# Shaping a nanobody against a YdhG-like domain

The starting design is a nanobody that sits against loops and an adjoining helix of its target, a YdhG-like domain-containing protein from Cytophagales. Every complex described here is a computed model, and every binding outcome is a prediction drawn from those models.

Target sequence: MKATPNQKSDHVTSLLADNLEKSLYIKAEEIRQWLLDTPGISEAVKYKIPFYDFHGPLIYFNPQKDHLIIGFTKGTRIEDPFGLLIGDQKQIRHFMLDDIVDFRETLPFYIDEAIRINKILKK

Starting nanobody: DVQLQESGGGLVQAGGSLRLSCAASGSISSATAVGWWRQAPGKEREFVARIMSSGDIKLADSVKGRFTISIDSAENTLALQMNRLKPEDTAVYYCFAVKKRLYWGQGTQVTVSS

A model of the two together, with the target as the first chain:
Amino acid sequence: MKATPNQKSDHVTSLLADNLEKSLYIKAEEIRQWLLDTPGISEAVKYKIPFYDFHGPLIYFNPQKDHLIIGFTKGTRIEDPFGLLIGDQKQIRHFMLDDIVDFRETLPFYIDEAIRINKILKK
Amino acid sequence: DVQLQESGGGLVQAGGSLRLSCAASGSISSATAVGWWRQAPGKEREFVARIMSSGDIKLADSVKGRFTISIDSAENTLALQMNRLKPEDTAVYYCFAVKKRLYWGQGTQVTVSS
């Protein structure tokens, strides 16, 4: 099923609502809106989790019981100025969202960098 | 809460050196990361350097080999040693710390004249 740019997917909404506690769901929806405000971005469920595409794979949400993993598919290319990206995979890095992390001054930077990187790589 | 205060900025000729300091009201060694960003006139804030609680250091490519970041645990201060300064380094330099939240200092002006 092909995703429509900048359109909310009911499947993504249900998946987030069913798998996150209320406080995290509210935060996830805020972040989701930041992503969907990007012209040309699209969302779809792949591998039972939400994926975001912008000139290729960009970001995914991986809901866990007490936190949300935000995966940056090209995370190793992000300079990580706040030290908030975790993992040791070859390309992917994770931002861990829970009730403690203040994401509003840090996460937009990582999202903006991911978007910039995909623009550069699109050829 | 953590309060951060930068010092050591000023006017320096190109090729010169400055040392910035950032004093904290709470323990710097307990932060996940501490570091520096800068903002030049009319530009977006850009990353300069940070040090992790693990000791891992990251510098922006534009300052590698010229800038050194360090922590003085006895004085509870973060330092940025800036050598071989260029006019392009002219900016307001902001200290930051990440604990449970992101904390910023008020900034210190660095001006590099040709």

Residues are numbered sequentially along each chain. The target's Phe82 is surrounded by the binder's framework residues Trp37 and Trp104 and its CDR3 residues Phe96, Val98 and Leu102. Binder Trp37 also meets Pro81 and Phe109, and binder Phe47 meets Pro81. In CDR2, Met52 lies against the target's Gly83 and Lys58 against its Glu79, while Lys100 of CDR3 touches the target's Ile100.

Each variant makes one change to the reference, the best design up to that point.

1. What does R50V do in CDR2, where the binder's Arg50 only grazes the target's Asp80 and Pro81? Predicted affinity falls, and the starting design remains the reference. The variant cannot be placed reliably, so any explanation is tentative, but valine gives up both reach and positive charge beside an acidic stretch of the target.

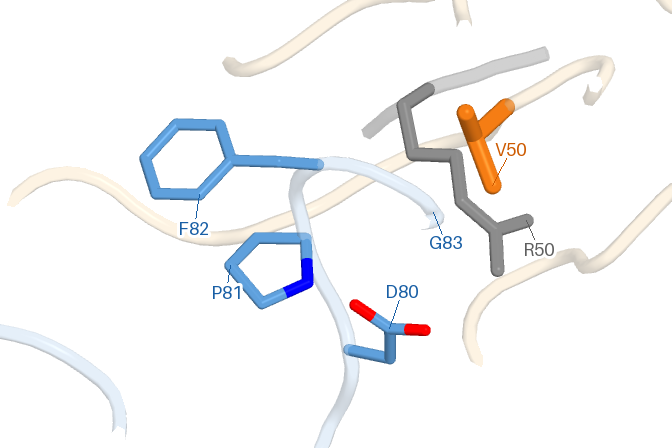
R50V near target Asp80, Pro81, Phe82 and Gly83, with the old side chain gray, the new one orange and the target's residues blue. These views use one predicted model apiece and draw its polar contacts as dashes; only those that persist from model to model count as bonds in the text.

2. The binder's Leu102, in CDR3, rests against the target's Phe82, Glu105 and Thr106. How does L102M fare? It ranks worse and is dropped. Its binding position is uncertain. Methionine is also hydrophobic, so the branched shape of leucine may be what matters.

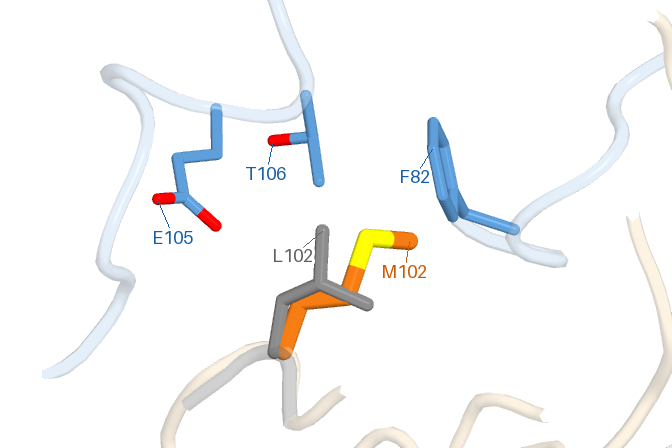
L102M laid onto the earlier design's pose, with target Phe82, Glu105 and Thr106.

3. What if R50W puts a large aromatic group where Arg50 skims the target's Asp80 and Pro81? Computed binding goes down, and arginine stays. No dependable arrangement emerges, but bulk does not appear to substitute for a flexible, charged side chain.

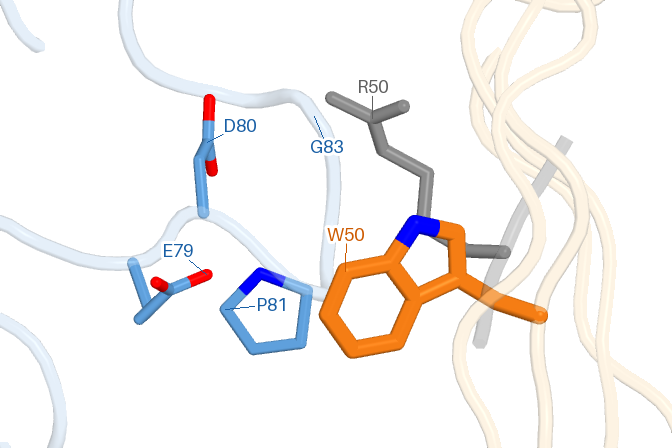
R50W beside target Glu79, Asp80, Pro81 and Gly83.

4. How does L102Y affect the spot where leucine meets the target's Phe82, Glu105 and Thr106? The variant is expected to be a weaker binder and is set aside. Its placement is doubtful, though a rigid ring could be awkward to fit between the target's loop and helix.

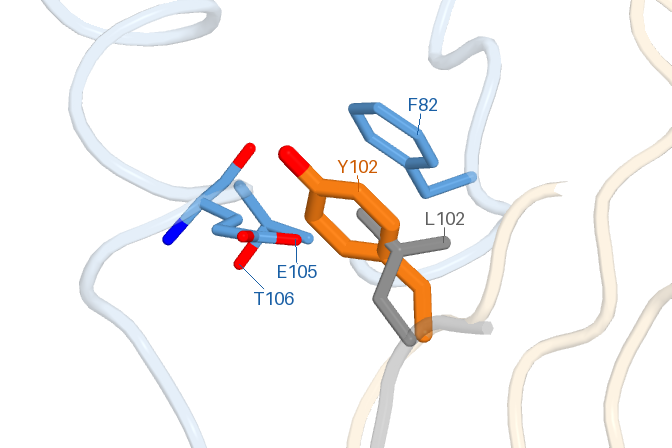
L102Y superimposed on the earlier pose, with target Phe82, Glu105 and Thr106.

5. Leu102 touches the target's acidic Glu105 as well as Phe82 and Thr106. What happens when L102K adds a positive charge? The modelled interaction gets weaker, so leucine stays. The model settles on no clear position and offers no evidence of a salt bridge. Lysine may be a poor neighbour for the nonpolar Phe82.

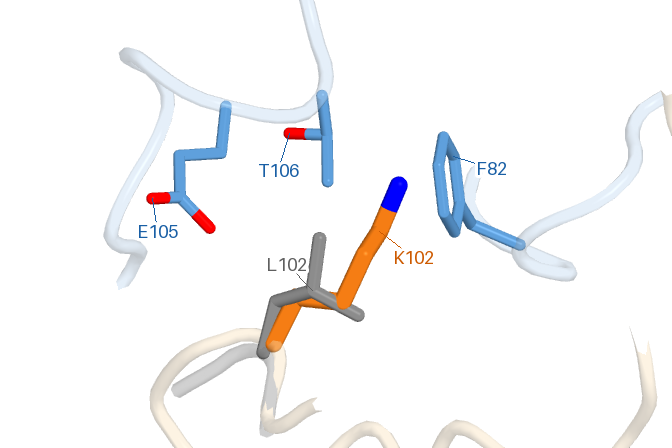
L102K placed in the earlier pose, beside target Phe82, Glu105 and Thr106.

6. The binder's Phe96, in CDR3, lies against the target's Phe82. What follows from F96D? Predicted affinity falls, and the change is discarded. The complex is too uncertain to read, but burying a carboxylate against an aromatic ring would probably cost hydration with little in return.

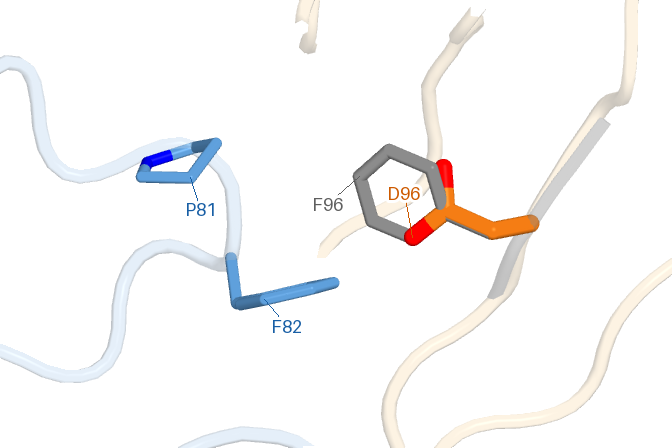
F96D laid onto the earlier pose, with target Pro81 and Phe82.

7. R50Q makes the residue that brushes the target's Asp80 and Pro81 neutral but still polar. Where does it rank? It ranks worse, leaving the reference as it is. With no trustworthy placement, one can only infer that a shorter amide does not replace arginine's guanidinium group.

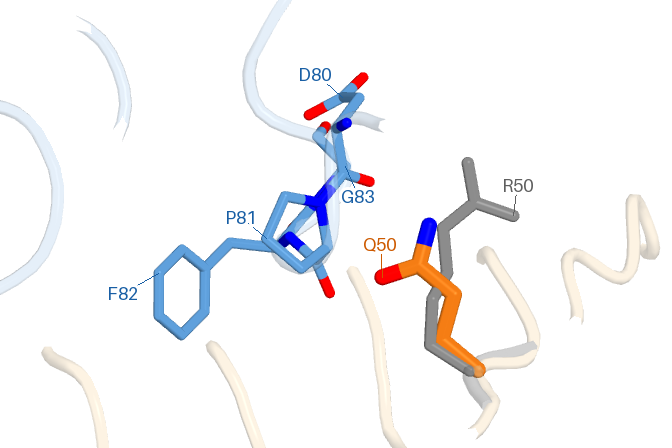
R50Q superimposed on the earlier pose, with target Asp80, Pro81, Phe82 and Gly83.

8. What is the effect of L102A, which trims the side chain touching the target's Phe82, Glu105 and Thr106? Computed binding goes down, and the variant is dropped. Its geometry is unresolved, although a lone methyl group would likely leave a gap where leucine sits.

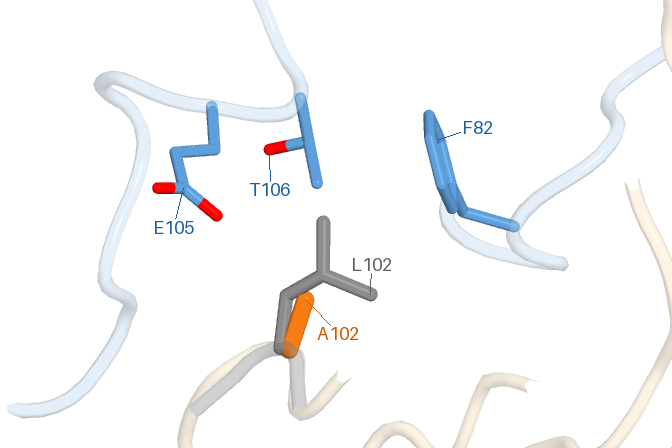
L102A placed in the earlier pose, near target Phe82, Glu105 and Thr106.

9. R50K keeps the positive charge at the light contact with the target's Asp80 and Pro81. How does it compare? The modelled interaction gets weaker, and Arg50 is retained. Again the binder has no well-defined position. Charge alone seems insufficient, which points to arginine's length or its flat, hydrogen-bonding tip.

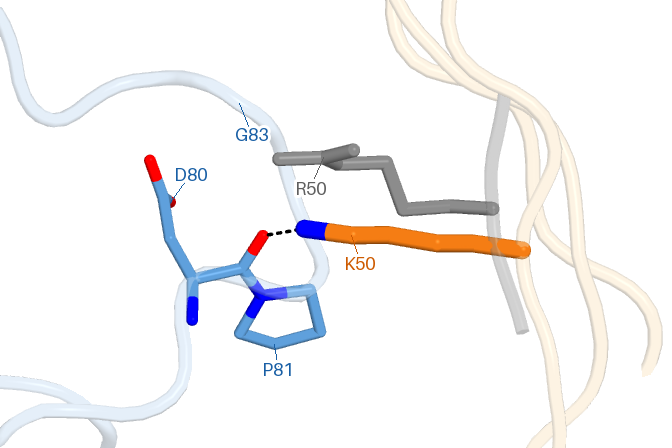
R50K beside target Asp80, Pro81 and Gly83.

10. In CDR1, the binder's Thr32 makes only a glancing contact with the target's Gly83. What does T32I bring? Predicted affinity rises sharply, and this variant becomes the reference. Ile32 rests against the target's Leu84. CDR3 also gains two hydrogen bonds, one between the backbones of binder Lys100 and target Asp102, the other from the backbone of binder Leu102 to target Glu105. The added hydrophobic contact plausibly helps seat the whole binder.

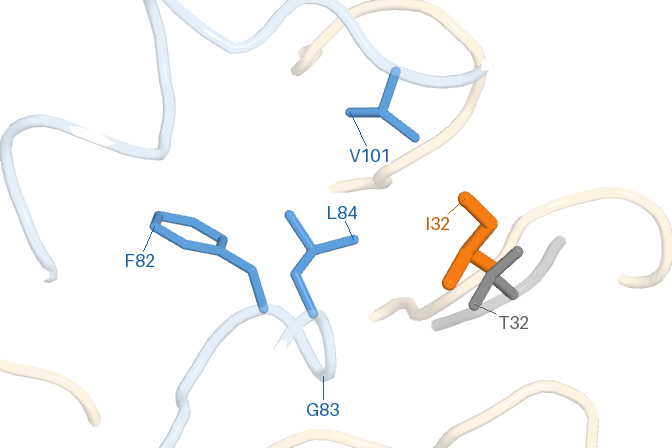
T32I with target Phe82, Gly83, Leu84 and Val101.

11. In this reference, binder Arg50 hydrogen-bonds to the backbone of target Asp80 and leans on Pro81. What does R50Y do? It ranks far worse and is not kept. The variant cannot be positioned with confidence. Tyrosine probably cannot reproduce that backbone bond, a shortcoming the other replacements here may share.

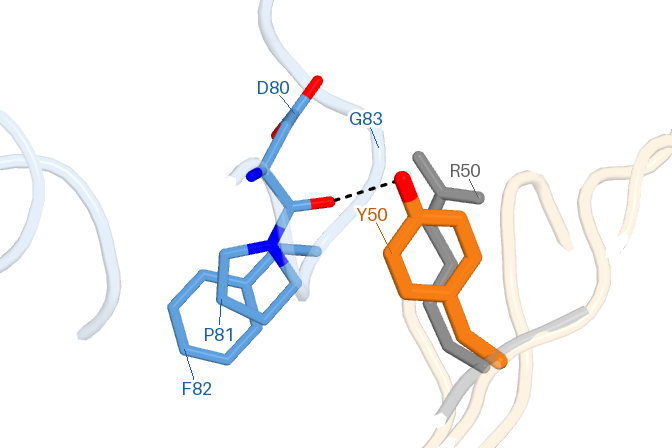
R50Y near target Asp80, Pro81, Phe82 and Gly83.

12. The binder's Ala33, in CDR1, is only just in contact with the target's Phe82. What comes of A33S? Computed binding goes up, and Ser33 joins Ile32 in the reference. The new hydroxyl hydrogen-bonds to the backbone of Phe82, likely securing the target loop with very little added bulk.

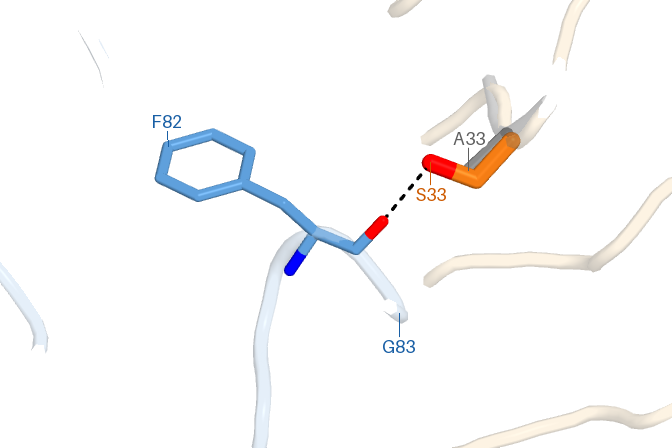
A33S beside target Phe82 and Gly83.

13. Binder Lys100, in CDR3, forms a backbone-to-backbone hydrogen bond with target Asp102. How does K100T fare? Predicted affinity is about the same, so the reference keeps lysine. Thr100 makes the same bond, which suggests that the main chain does the work here.

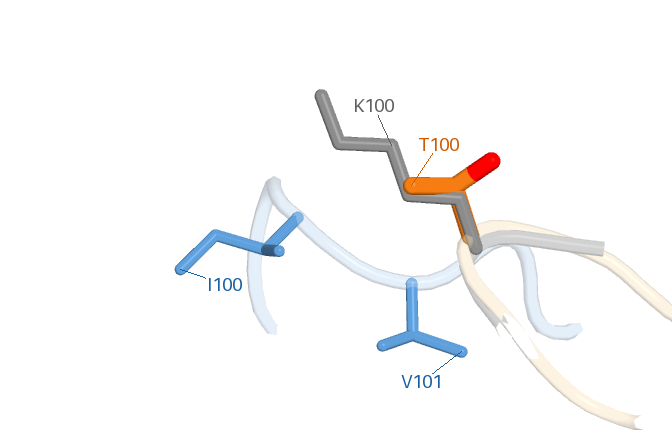
K100T near target Ile100 and Val101.

14. What if F96M replaces the binder's ring against target Phe82 with a flexible thioether chain? The modelled interaction gets stronger, and Met96 is carried forward. It still touches Phe82, while binder Trp104 loses its contact with that residue. The contacts do not explain the gain. Taken with F96D, the result suggests that the position needs a nonpolar side chain, though not necessarily an aromatic one.

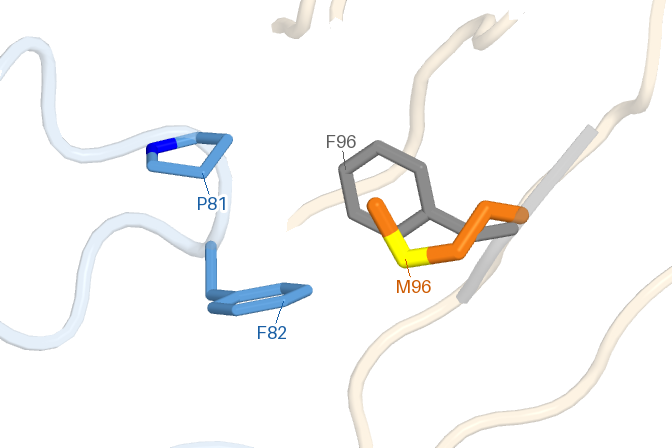
F96M with target Pro81 and Phe82.

15. With Met96 in place, binder Lys100 still pairs its backbone with that of target Asp102. What does K100T do now? Computed binding hardly moves, and lysine again stays. The backbone bond survives, so the long, charged side chain appears dispensable in both settings.

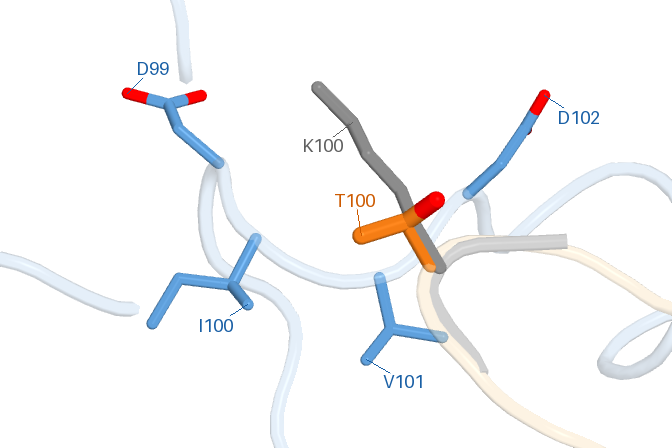
K100T beside target Asp99, Ile100, Val101 and Asp102.

16. Binder Leu102 now combines its contacts with target Phe82, Glu105 and Thr106 with a backbone hydrogen bond to Glu105. How does L102M behave in this setting? It is expected to be a much weaker binder and is dropped. Met102 touches the same three residues, but the hydrogen bond is gone. Leucine's shape may hold the CDR3 backbone where that bond can form.

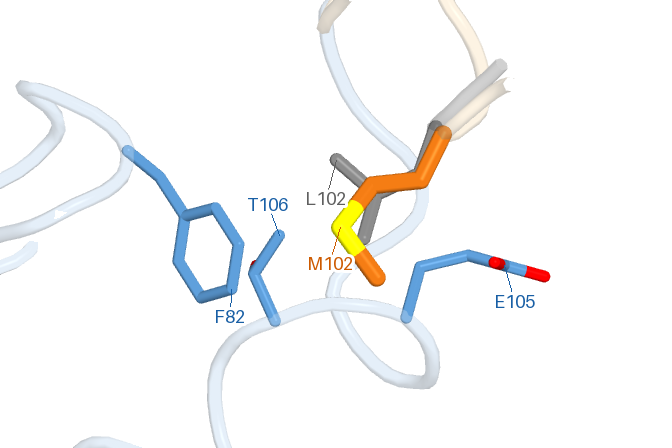
L102M with target Phe82, Glu105 and Thr106.

17. What happens when S33R replaces the binder serine bonded to the backbone of target Phe82? Predicted affinity falls steeply, and Ser33 stays. The model finds no convincing placement. A site that accepts alanine and prefers serine probably lacks room for arginine.

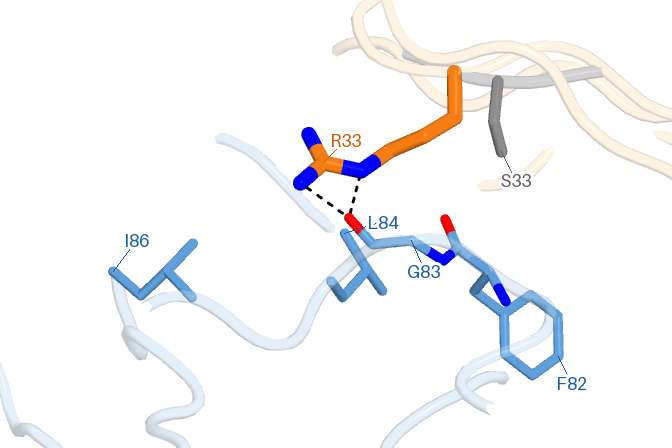
S33R near target Phe82, Gly83, Leu84 and Ile86.

18. Leu102 touches the target's Phe82, Glu105 and Thr106, and its backbone bonds to Glu105. What is the result of L102W? The variant ranks worse, and the reference stands. The binder adopts a different pose, with Trp102 hydrogen-bonding to the backbone of target Leu84 and lying against the target's Leu84, Ile86, Phe95, Met96 and Val101. The large ring may not fit the original site, and its new contacts apparently do not make up for the move.

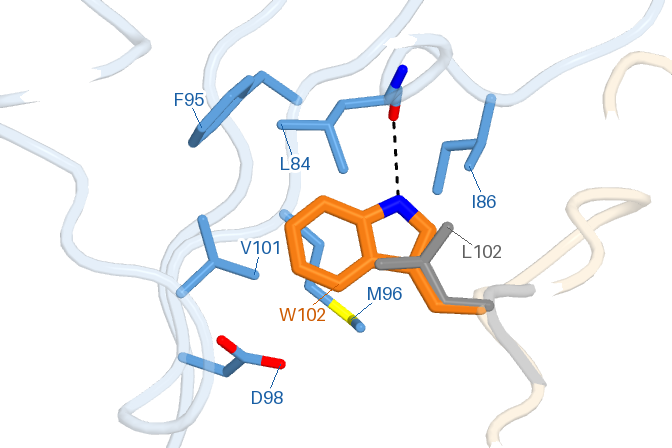
L102W with the old binder laid onto the new pose, among target Leu84, Ile86, Phe95, Met96, Asp98 and Val101.

The best design overall carries T32I, A33S and F96M. It is expected to be a much stronger binder than the start, and its interface is modelled with moderate confidence.

Final nanobody: DVQLQESGGGLVQAGGSLRLSCAASGSISSAISVGWWRQAPGKEREFVARIMSSGDIKLADSVKGRFTISIDSAENTLALQMNRLKPEDTAVYYCMAVKKRLYWGQGTQVTVSS

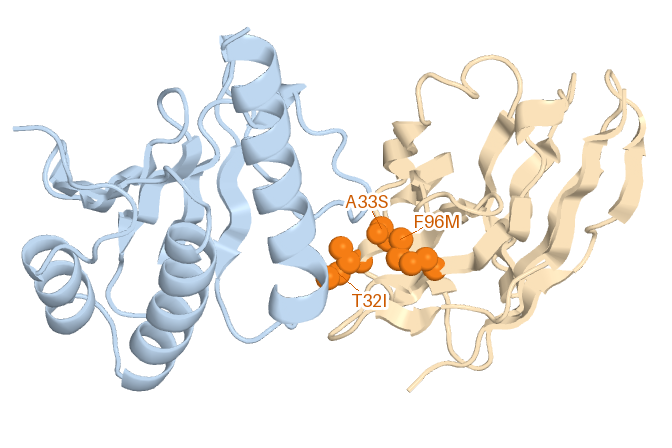
The whole final complex, with the target pale blue, the binder pale orange and the side chains that differ from the start as orange spheres.

The predictions favor a binder that surrounds the target's Pro81 to Leu84 loop with nonpolar side chains and hydrogen-bonds to its backbone. On the binder, they favor hydrophobic isoleucine at 32 against Leu84, a small hydroxyl at 33 for the Phe82 backbone, arginine at 50 for the Asp80 backbone and methionine at 96 against Phe82. Leucine at 102 bridges the target's loop and helix and outranks every replacement tried. Position 100 contributes through its backbone and accepts lysine or threonine.

Binder Trp37, Phe47, Met52 and Val98 complete the nonpolar surface, but none is varied here. Binder Asp61 lies close to the like-charged Glu79 of the target, a possible repulsion that is also untested. The predictions argue against a long, charged side chain at 33, an acid at 96, and replacing Arg50 or Leu102, even with relatives as close as lysine and methionine.